# Nanobody mutations at an interface with a Kribbella anti-sigma factor antagonist

The target was an anti-sigma factor antagonist from Kribbella.

Target sequence: MTEYAVADAGTTNGVHAVRLCGEVDLTNATDVREAISRIASPDAAVIVIDLTETAYLDSSGIAMLFHLAERLTQRRQTLRIVVPPNSPLRAALDLTTLPQTIPIQPTLE

Starting nanobody, numbered sequentially rather than by an antibody scheme: QVQLVESGGGLVQAGGSLRLSCGASGTVGRILIMGWYRQASGKQRELVASIAEGGATLYADSVKGRFTISRDNAKNTVYLQMNSLKPEDTAVYYCKARISYGSGSVKYWGQGTQVTVSS

Folding the sequences together gives this model.
């Protein structure tokens, strides 16, 4: 757990934001998922994972996001993610089916 | 085939300052992120600060406002300015780099430099 941080970024109007910082790869993707799950409010209609400060996200991290979205849908919650338009992560995500399944927005708004 | 070399550690009194440097040499691809981690005796290694290729920074809460990370891309070098040092900052400080060679990335670690803050 030394290469990432997960922080509560607040709740507004039923939207609970969780900020993910640092690097996500095969060695820590499960730990990251569990950390987000511990923070994310079960009472929020929408959970937003803010990737603005995420420096690295590989296929393991993308798979983790899919698993989170599936679990949240089972609980009648929706997953959204924040990725700035100039982020290297945006190009990587656009090569997957993730944008068709999980809404991406450029800022927390 | 990348070597990370740290410098700038040493002994300093509480309230003092140190500046750590870490240079990457060898077959250096695209450096995605560089950072500093520290390990105090008997504790696990923890993130201190990191800086991404585009300049985004991350700091541990315990060092925010006191430490500043910066990066010189032309020299493949990262710096950590450590101000208002406390005895709790005593640790071996390790440089880390994640470097891309196209389809994947490799993580490299330095040998570490000791920082000792005396009261």
């Amino acid at each position: 757990m030394t290469e990432y941080a997960v922080a509560d970024a607040g709740t507004t109007n039923g939207v609970h934001a969780v900020r993910l910082c640092g690097e996500v790869d095969l060695t820590n993707a499960t730990d990251v998922r569990e950390a987000i799950s511990r923070i994310a409010s079960p009472d929020a209609a929408v959970i937003v994972i803010d990737l603005t400060e995420t420096a690295y996200l590989d296929s393991s991290g993308i798979a983790m996001l899919f698993h989170l979205a599936e679990r949240l849908t089972q609980r009648r919650q929706t997953l959204r993610i924040v990725v700035p338009p100039n982020s290297p992560l945006r190009a990587a995500l656009d090569l997957t089916t993730l944008p068709q399944t999980i809404p991406i927005q450029p800022t927390l708004e | 085939q990348v070597q990370l070399v740290e410098s700038g550690g040493g002994l300093v009194q509480a309230g003092g300052s140190l500046r750590l440097s870490c240079g990457a040499s060898g077959t250096v691809g695209r450096i995605l992120i560089m950072g500093w981690y520290r390990q105090a005796s008997g504790k696990q290694r923890e993130l201190v600060a990191s800086i991404a290729e585009g300049g985004a920074t991350l700091y541990a809460d315990s060092v925010k406002g006191r430490f500043t990370i910066s990066r010189d891309n032309a020299k493949n070098t990262v710096y950590l300015q450590m101000n208002s040092l406390k005895p709790e900052d005593t640790a071996v400080y390790y440089c880390k780099a994640r470097i891309s060679y196209g389809s994947g990335s490799v993580k490299y670690w330095g040998q570490g430099t000791q920082v000792t803050v005396s009261s």

All structures and binding effects were computed rather than measured, and these predictions may be mistaken.

## 1. A52I

A52I, in CDR2, was predicted to stabilize the complex relative to the starting design. Ala52 had only grazed target Ala55, whereas Ile52 packed against both it and target Glu53, suggesting that the larger hydrophobic side chain filled a gap. Elsewhere, binder Arg30 gained a hydrogen bond to the backbone of target Asn86, and binder Arg30 and Leu32 reached target Pro88. Binder Leu32, Lys96 and Arg98 each gave up an interaction. This variant became the current lead.

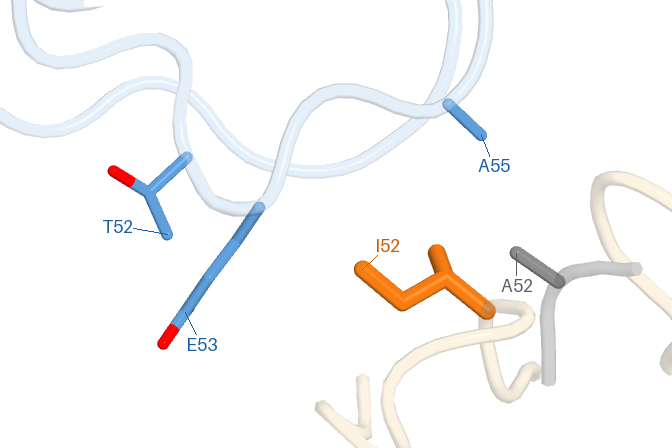
A52I, with the old side chain in gray, the new one in orange, and target Thr52, Glu53 and Ala55 in blue. Each close-up shows one of several predicted models, with close polar atoms joined by dashes; the text counts only contacts that most of the models share.

## 2. I33V

Predicted affinity was lower with I33V than for the current lead. Valine, one carbon smaller, kept this CDR1 position against target Glu23 and Ala55. Binder Tyr37 and Lys96 gained contacts near the target's N-terminus, but the hydrogen bond from binder Arg30 to target Asn86 disappeared, which may have outweighed those gains. Ile33 was retained.

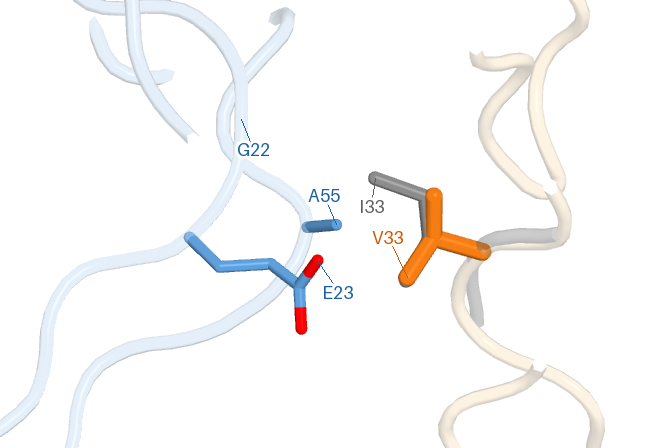
I33V beside target Gly22, Glu23 and Ala55.

## 3. R30I

The CDR1 mutation R30I was predicted to destabilize the complex. Arg30 had rested against target Pro88 and hydrogen-bonded to the backbone of target Asn86. Isoleucine is shorter and has no side-chain donor, which probably explains why it made no lasting contact. Binder Leu58 also lost its packing against target Tyr4, and the mutation was dropped.

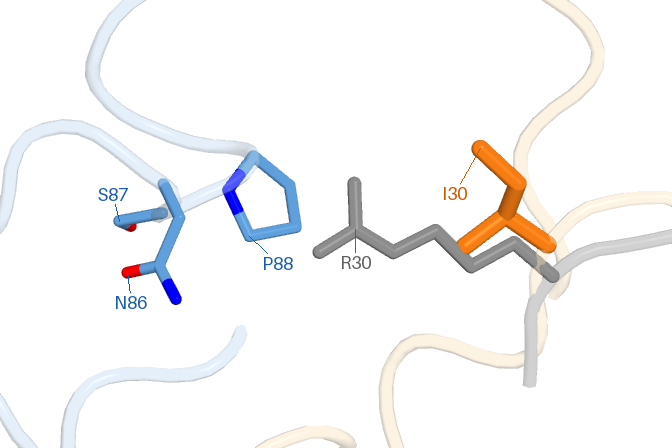
R30I with target Asn86, Ser87 and Pro88.

## 4. S105Y

S105Y gave much lower predicted affinity and was discarded. Ser105, in CDR3, had made only glancing contact with target Tyr56. The variant could not be placed reliably on the target, so crowding by the aromatic ring was only a possible explanation.

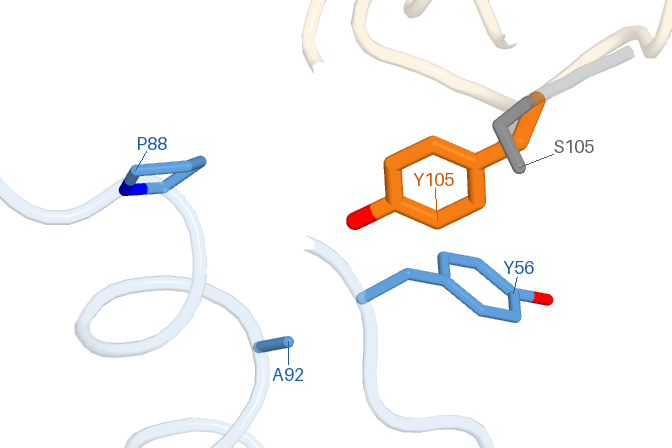
S105Y with target Tyr56, Pro88 and Ala92.

## 5. S105M

S105M was predicted to destabilize the complex greatly and was not kept. Where serine had brushed target Tyr56, methionine left the binding arrangement uncertain. That a flexible side chain fared like a rigid ring suggested a limit on size at this position.

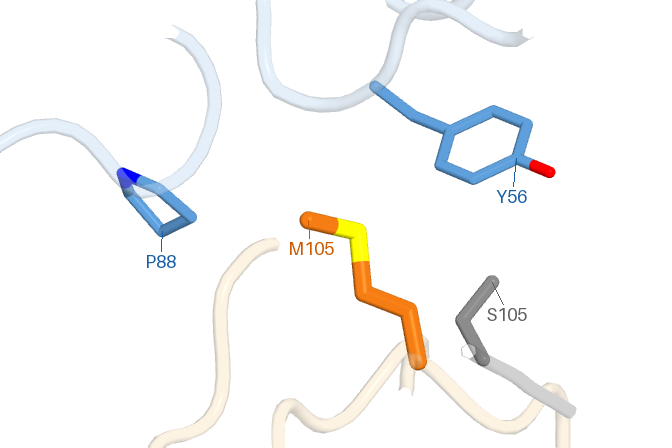
S105M with target Tyr56 and Pro88.

## 6. S105G

With S105G, predicted affinity was higher. Gly105 touched target Tyr56 only lightly, as serine had, while binder Tyr37 in the framework gained packing against target Glu3. Glycine has no side chain and permits more backbone conformations, so it may have let CDR3 settle more easily. The current lead now carried A52I+S105G.

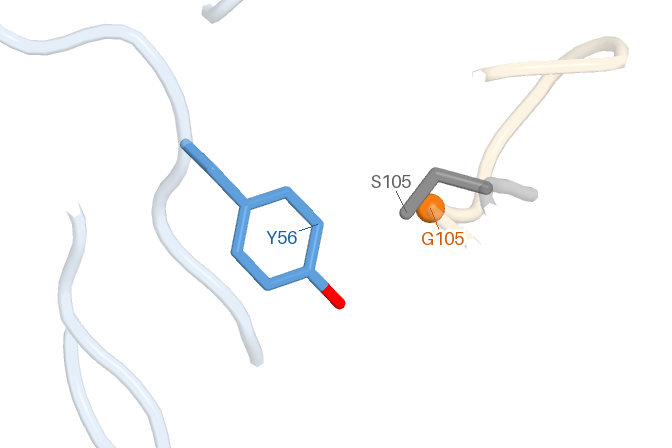
S105G beside target Tyr56.

## 7. L58R

L58R lowered predicted affinity sharply. Leu58, in CDR2, had packed against target Tyr4 and Ala5. With arginine, the nanobody docked differently, and the new side chain only skimmed target Met1 and Tyr4. Trading hydrophobic packing for a long, charged side chain apparently unsettled the interface in this background. The current lead was unchanged.

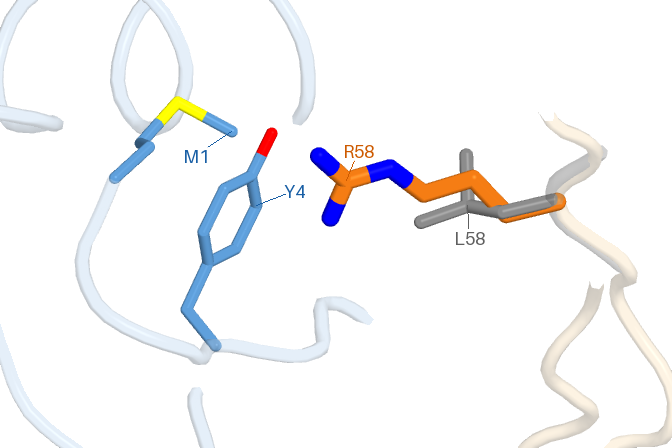
L58R with target Met1 and Tyr4, the previous binder superimposed on the new pose.

## 8. M34W+I52A+G105S

M34W+I52A+G105S was predicted to destabilize the complex strongly. The nanobody shifted, position 52 lost its packing against target Glu53 and Ala55, and binder Arg30 and Leu32 left target Pro88. Position 34, in CDR1, made no persistent target contact before or after. Binder Ser105 gained a hydrogen bond to target Tyr56, and binder Lys107 formed salt bridges with target Glu3 and Asp25. Undoing two favorable mutations plausibly outweighed these polar gains, although the effect of Trp34 could not be separated. None of the three was kept.

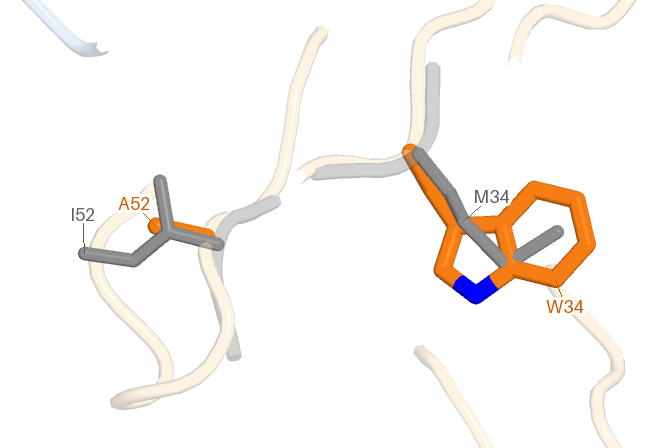
I52A and M34W, with the previous binder superimposed on the new pose and no target residue near enough to draw.

## 9. L58K

Predicted affinity was far lower with L58K. Leucine's packing against target Tyr4 and Ala5 gave way to a different binding orientation, in which Lys58 only grazed target Tyr4 and Asp31. As with arginine, a positive charge introduced here on its own seemed poorly accommodated. The current lead kept Leu58.

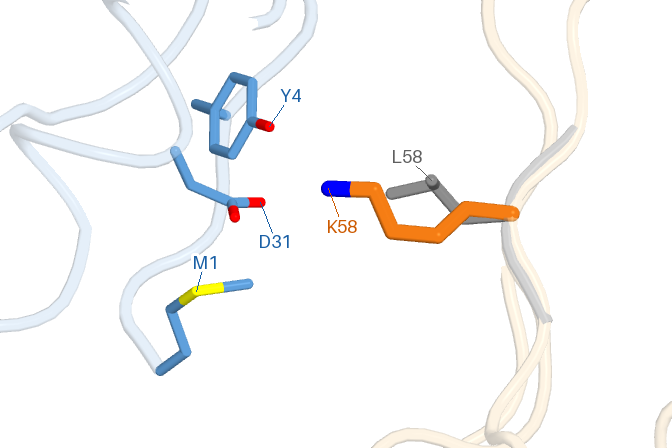
L58K with target Met1, Tyr4 and Asp31, the previous binder overlaid on the new pose.

## 10. L32I+M34W+A56S

The combination L32I+M34W+A56S was predicted to destabilize the complex and was set aside. In CDR1, Ile32 lost leucine's contact with target Pro88, and position 34 stayed out of steady contact. In CDR2, Ala56 had packed against target Glu53, whereas Ser56 merely brushed target Asn86 and Pro88.

The nanobody shifted: Ile52 moved from target Glu53 to Pro88, Leu58 moved from target Ala5 to Glu53, and Arg30 left target Pro88. A new salt bridge between binder Arg98 and target Glu3 apparently did not compensate. No single mutation could be held responsible.

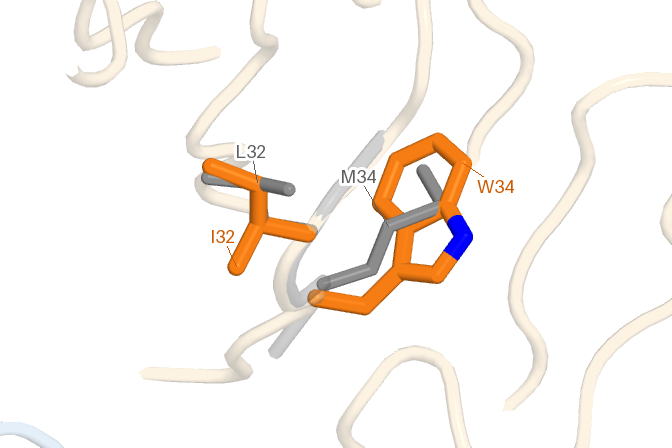
L32I and M34W, with the previous binder overlaid on the new pose and no target residue close enough to show.

## 11. G54S+L58R+S103I

G54S+L58R+S103I raised predicted affinity. Binder Arg58 packed against target Cys21, replacing leucine's contacts with target Tyr4 and Ala5. Position 54 in CDR2 had no persistent target contact as glycine or serine, and Ile103 in CDR3 lost serine's faint contact with target Leu95.

Because L58R alone had been strongly unfavorable, one or both accompanying mutations may have helped the loops accommodate arginine, though the contacts did not show how. All three were carried into the current lead.

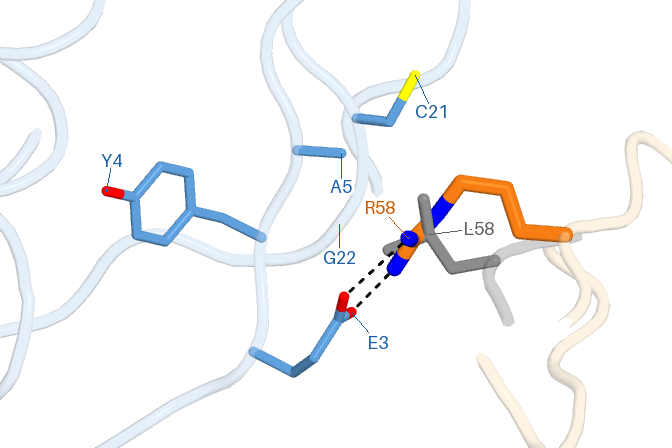
L58R with target Glu3, Tyr4, Ala5, Cys21 and Gly22.

## 12. G29S+I52A+R58L

A large drop in predicted affinity followed G29S+I52A+R58L. Binder position 29, in CDR1, had no steady contact in either form, and Leu58 kept the contact with target Cys21 while adding target Tyr4. Ala52, however, lost target Glu53 and only grazed target Ala55. Given trial 1, that lost packing was a likely contributor, although this trial did not isolate it. The current lead stood.

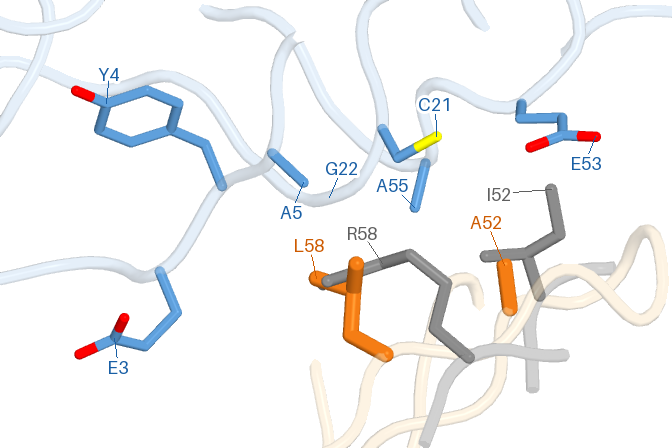
R58L and I52A with target residues including Tyr4, Cys21, Glu53 and Ala55.

## 13. I33R

I33R was predicted to destabilize the complex severely and was rejected. Ile33 had packed against target Glu23 and Ala55, but no reliable binding arrangement emerged with arginine. Although arginine can pair with glutamate, this site appeared to need a compact hydrophobic group, with isoleucine fitting better than the smaller valine.

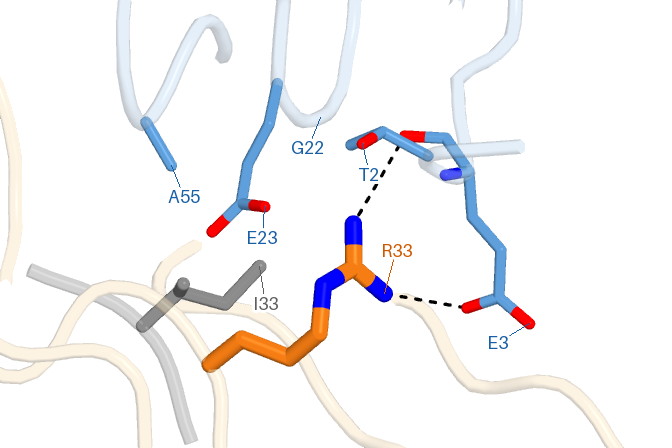
I33R with target residues including Glu3, Glu23 and Ala55.

## 14. R58L+I103R+G105S

Predicted affinity was much lower for R58L+I103R+G105S. Binder position 58 switched from target Cys21 to Tyr4, and position 103 still made no lasting contact. In the current lead, the Gly105 backbone hydrogen-bonded to target Tyr56. Ser105 only brushed that tyrosine, and binder Leu32 also lost its packing against it. A looser fit there may have contributed, but the three effects were not separable, and none of the mutations was adopted.

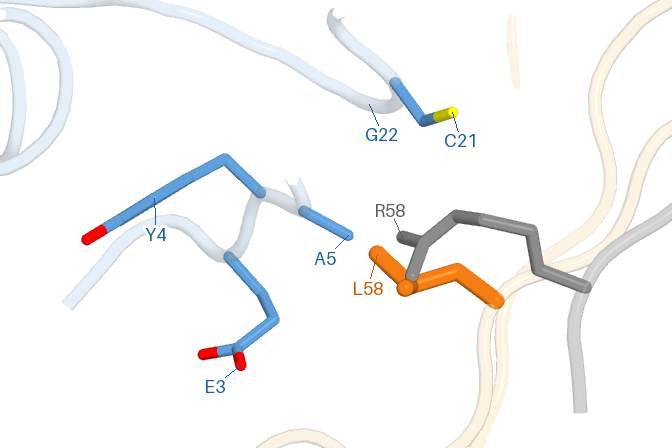
R58L with target Glu3, Tyr4, Ala5, Cys21 and Gly22.

## 15. G105M

G105M greatly lowered predicted affinity. Glycine had made a backbone hydrogen bond to target Tyr56, whereas the methionine variant could not be positioned with confidence. Together with the earlier results at position 105, this suggested that a side chain hindered the close approach of CDR3. Gly105 was retained.

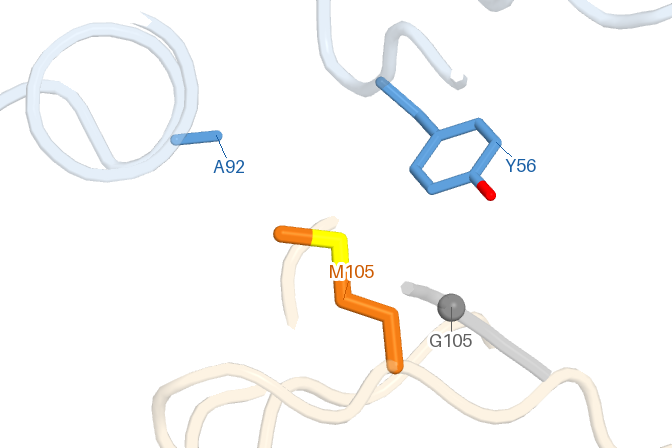
G105M with target Tyr56 and Ala92.

## 16. R98Y

R98Y, in CDR3, was predicted to destabilize the complex markedly. Arg98 had formed salt bridges with target Glu23 and Asp25 and packed against target Glu23 and Tyr56. The variant yielded no dependable model of the complex, probably because neutral tyrosine could not replace that charge pairing. The current lead kept Arg98.

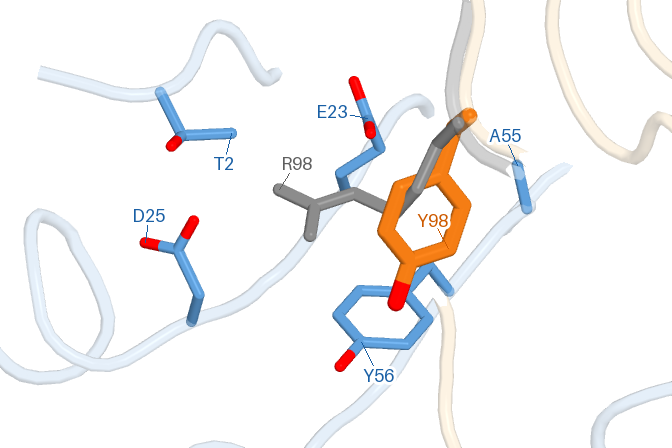
R98Y overlaid on the earlier design's pose, with target residues including Glu23, Asp25 and Tyr56.

## Final design and interface preferences

The best design came from trial 11 and carried A52I+G54S+L58R+S103I+S105G. Its predicted affinity was much higher than that of the starting nanobody, and its interface was modelled with confidence.

Final sequence: QVQLVESGGGLVQAGGSLRLSCGASGTVGRILIMGWYRQASGKQRELVASIIESGATRYADSVKGRFTISRDNAKNTVYLQMNSLKPEDTAVYYCKARISYGIGGVKYWGQGTQVTVSS

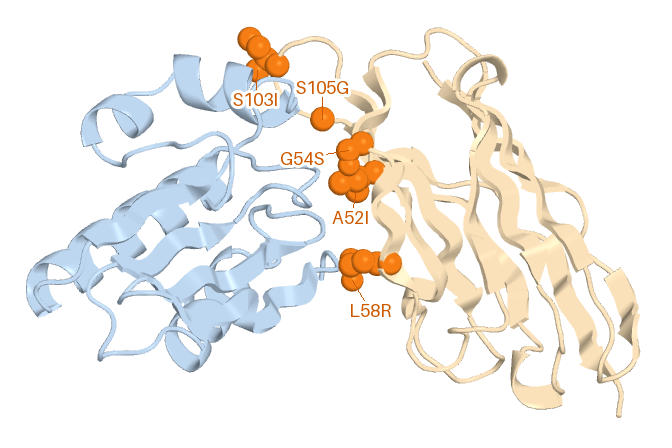
The final complex, with the target in pale blue, the binder in pale orange and side chains that differ from the start as orange spheres.

The predictions favored positive charge facing the target's acidic loop, with binder Arg98 pairing with target Glu23 and Asp25, and binder Lys96 with target Glu23. They favored isoleucine at binder positions 33 and 52, packing around target Ala55, and glycine at 105, whose backbone bonded to target Tyr56. Binder Arg30 supplied a long hydrogen-bond donor that reached target Asn86 and Pro88. Binder Leu32 added packing against target Tyr56 and Pro88, Leu47 against target Glu3, and Ala56 against target Glu53, although none was tested alone. Binder Arg58, against target Cys21, was favored only in the design that also carried Ser54 and Ile103.

On the binder, the predictions argued against shrinking Ile33 or Ile52, placing arginine at 33, adding bulk at 105, exchanging Arg30 or Arg98 for the uncharged residues tried, and introducing a positive charge at 58 on its own.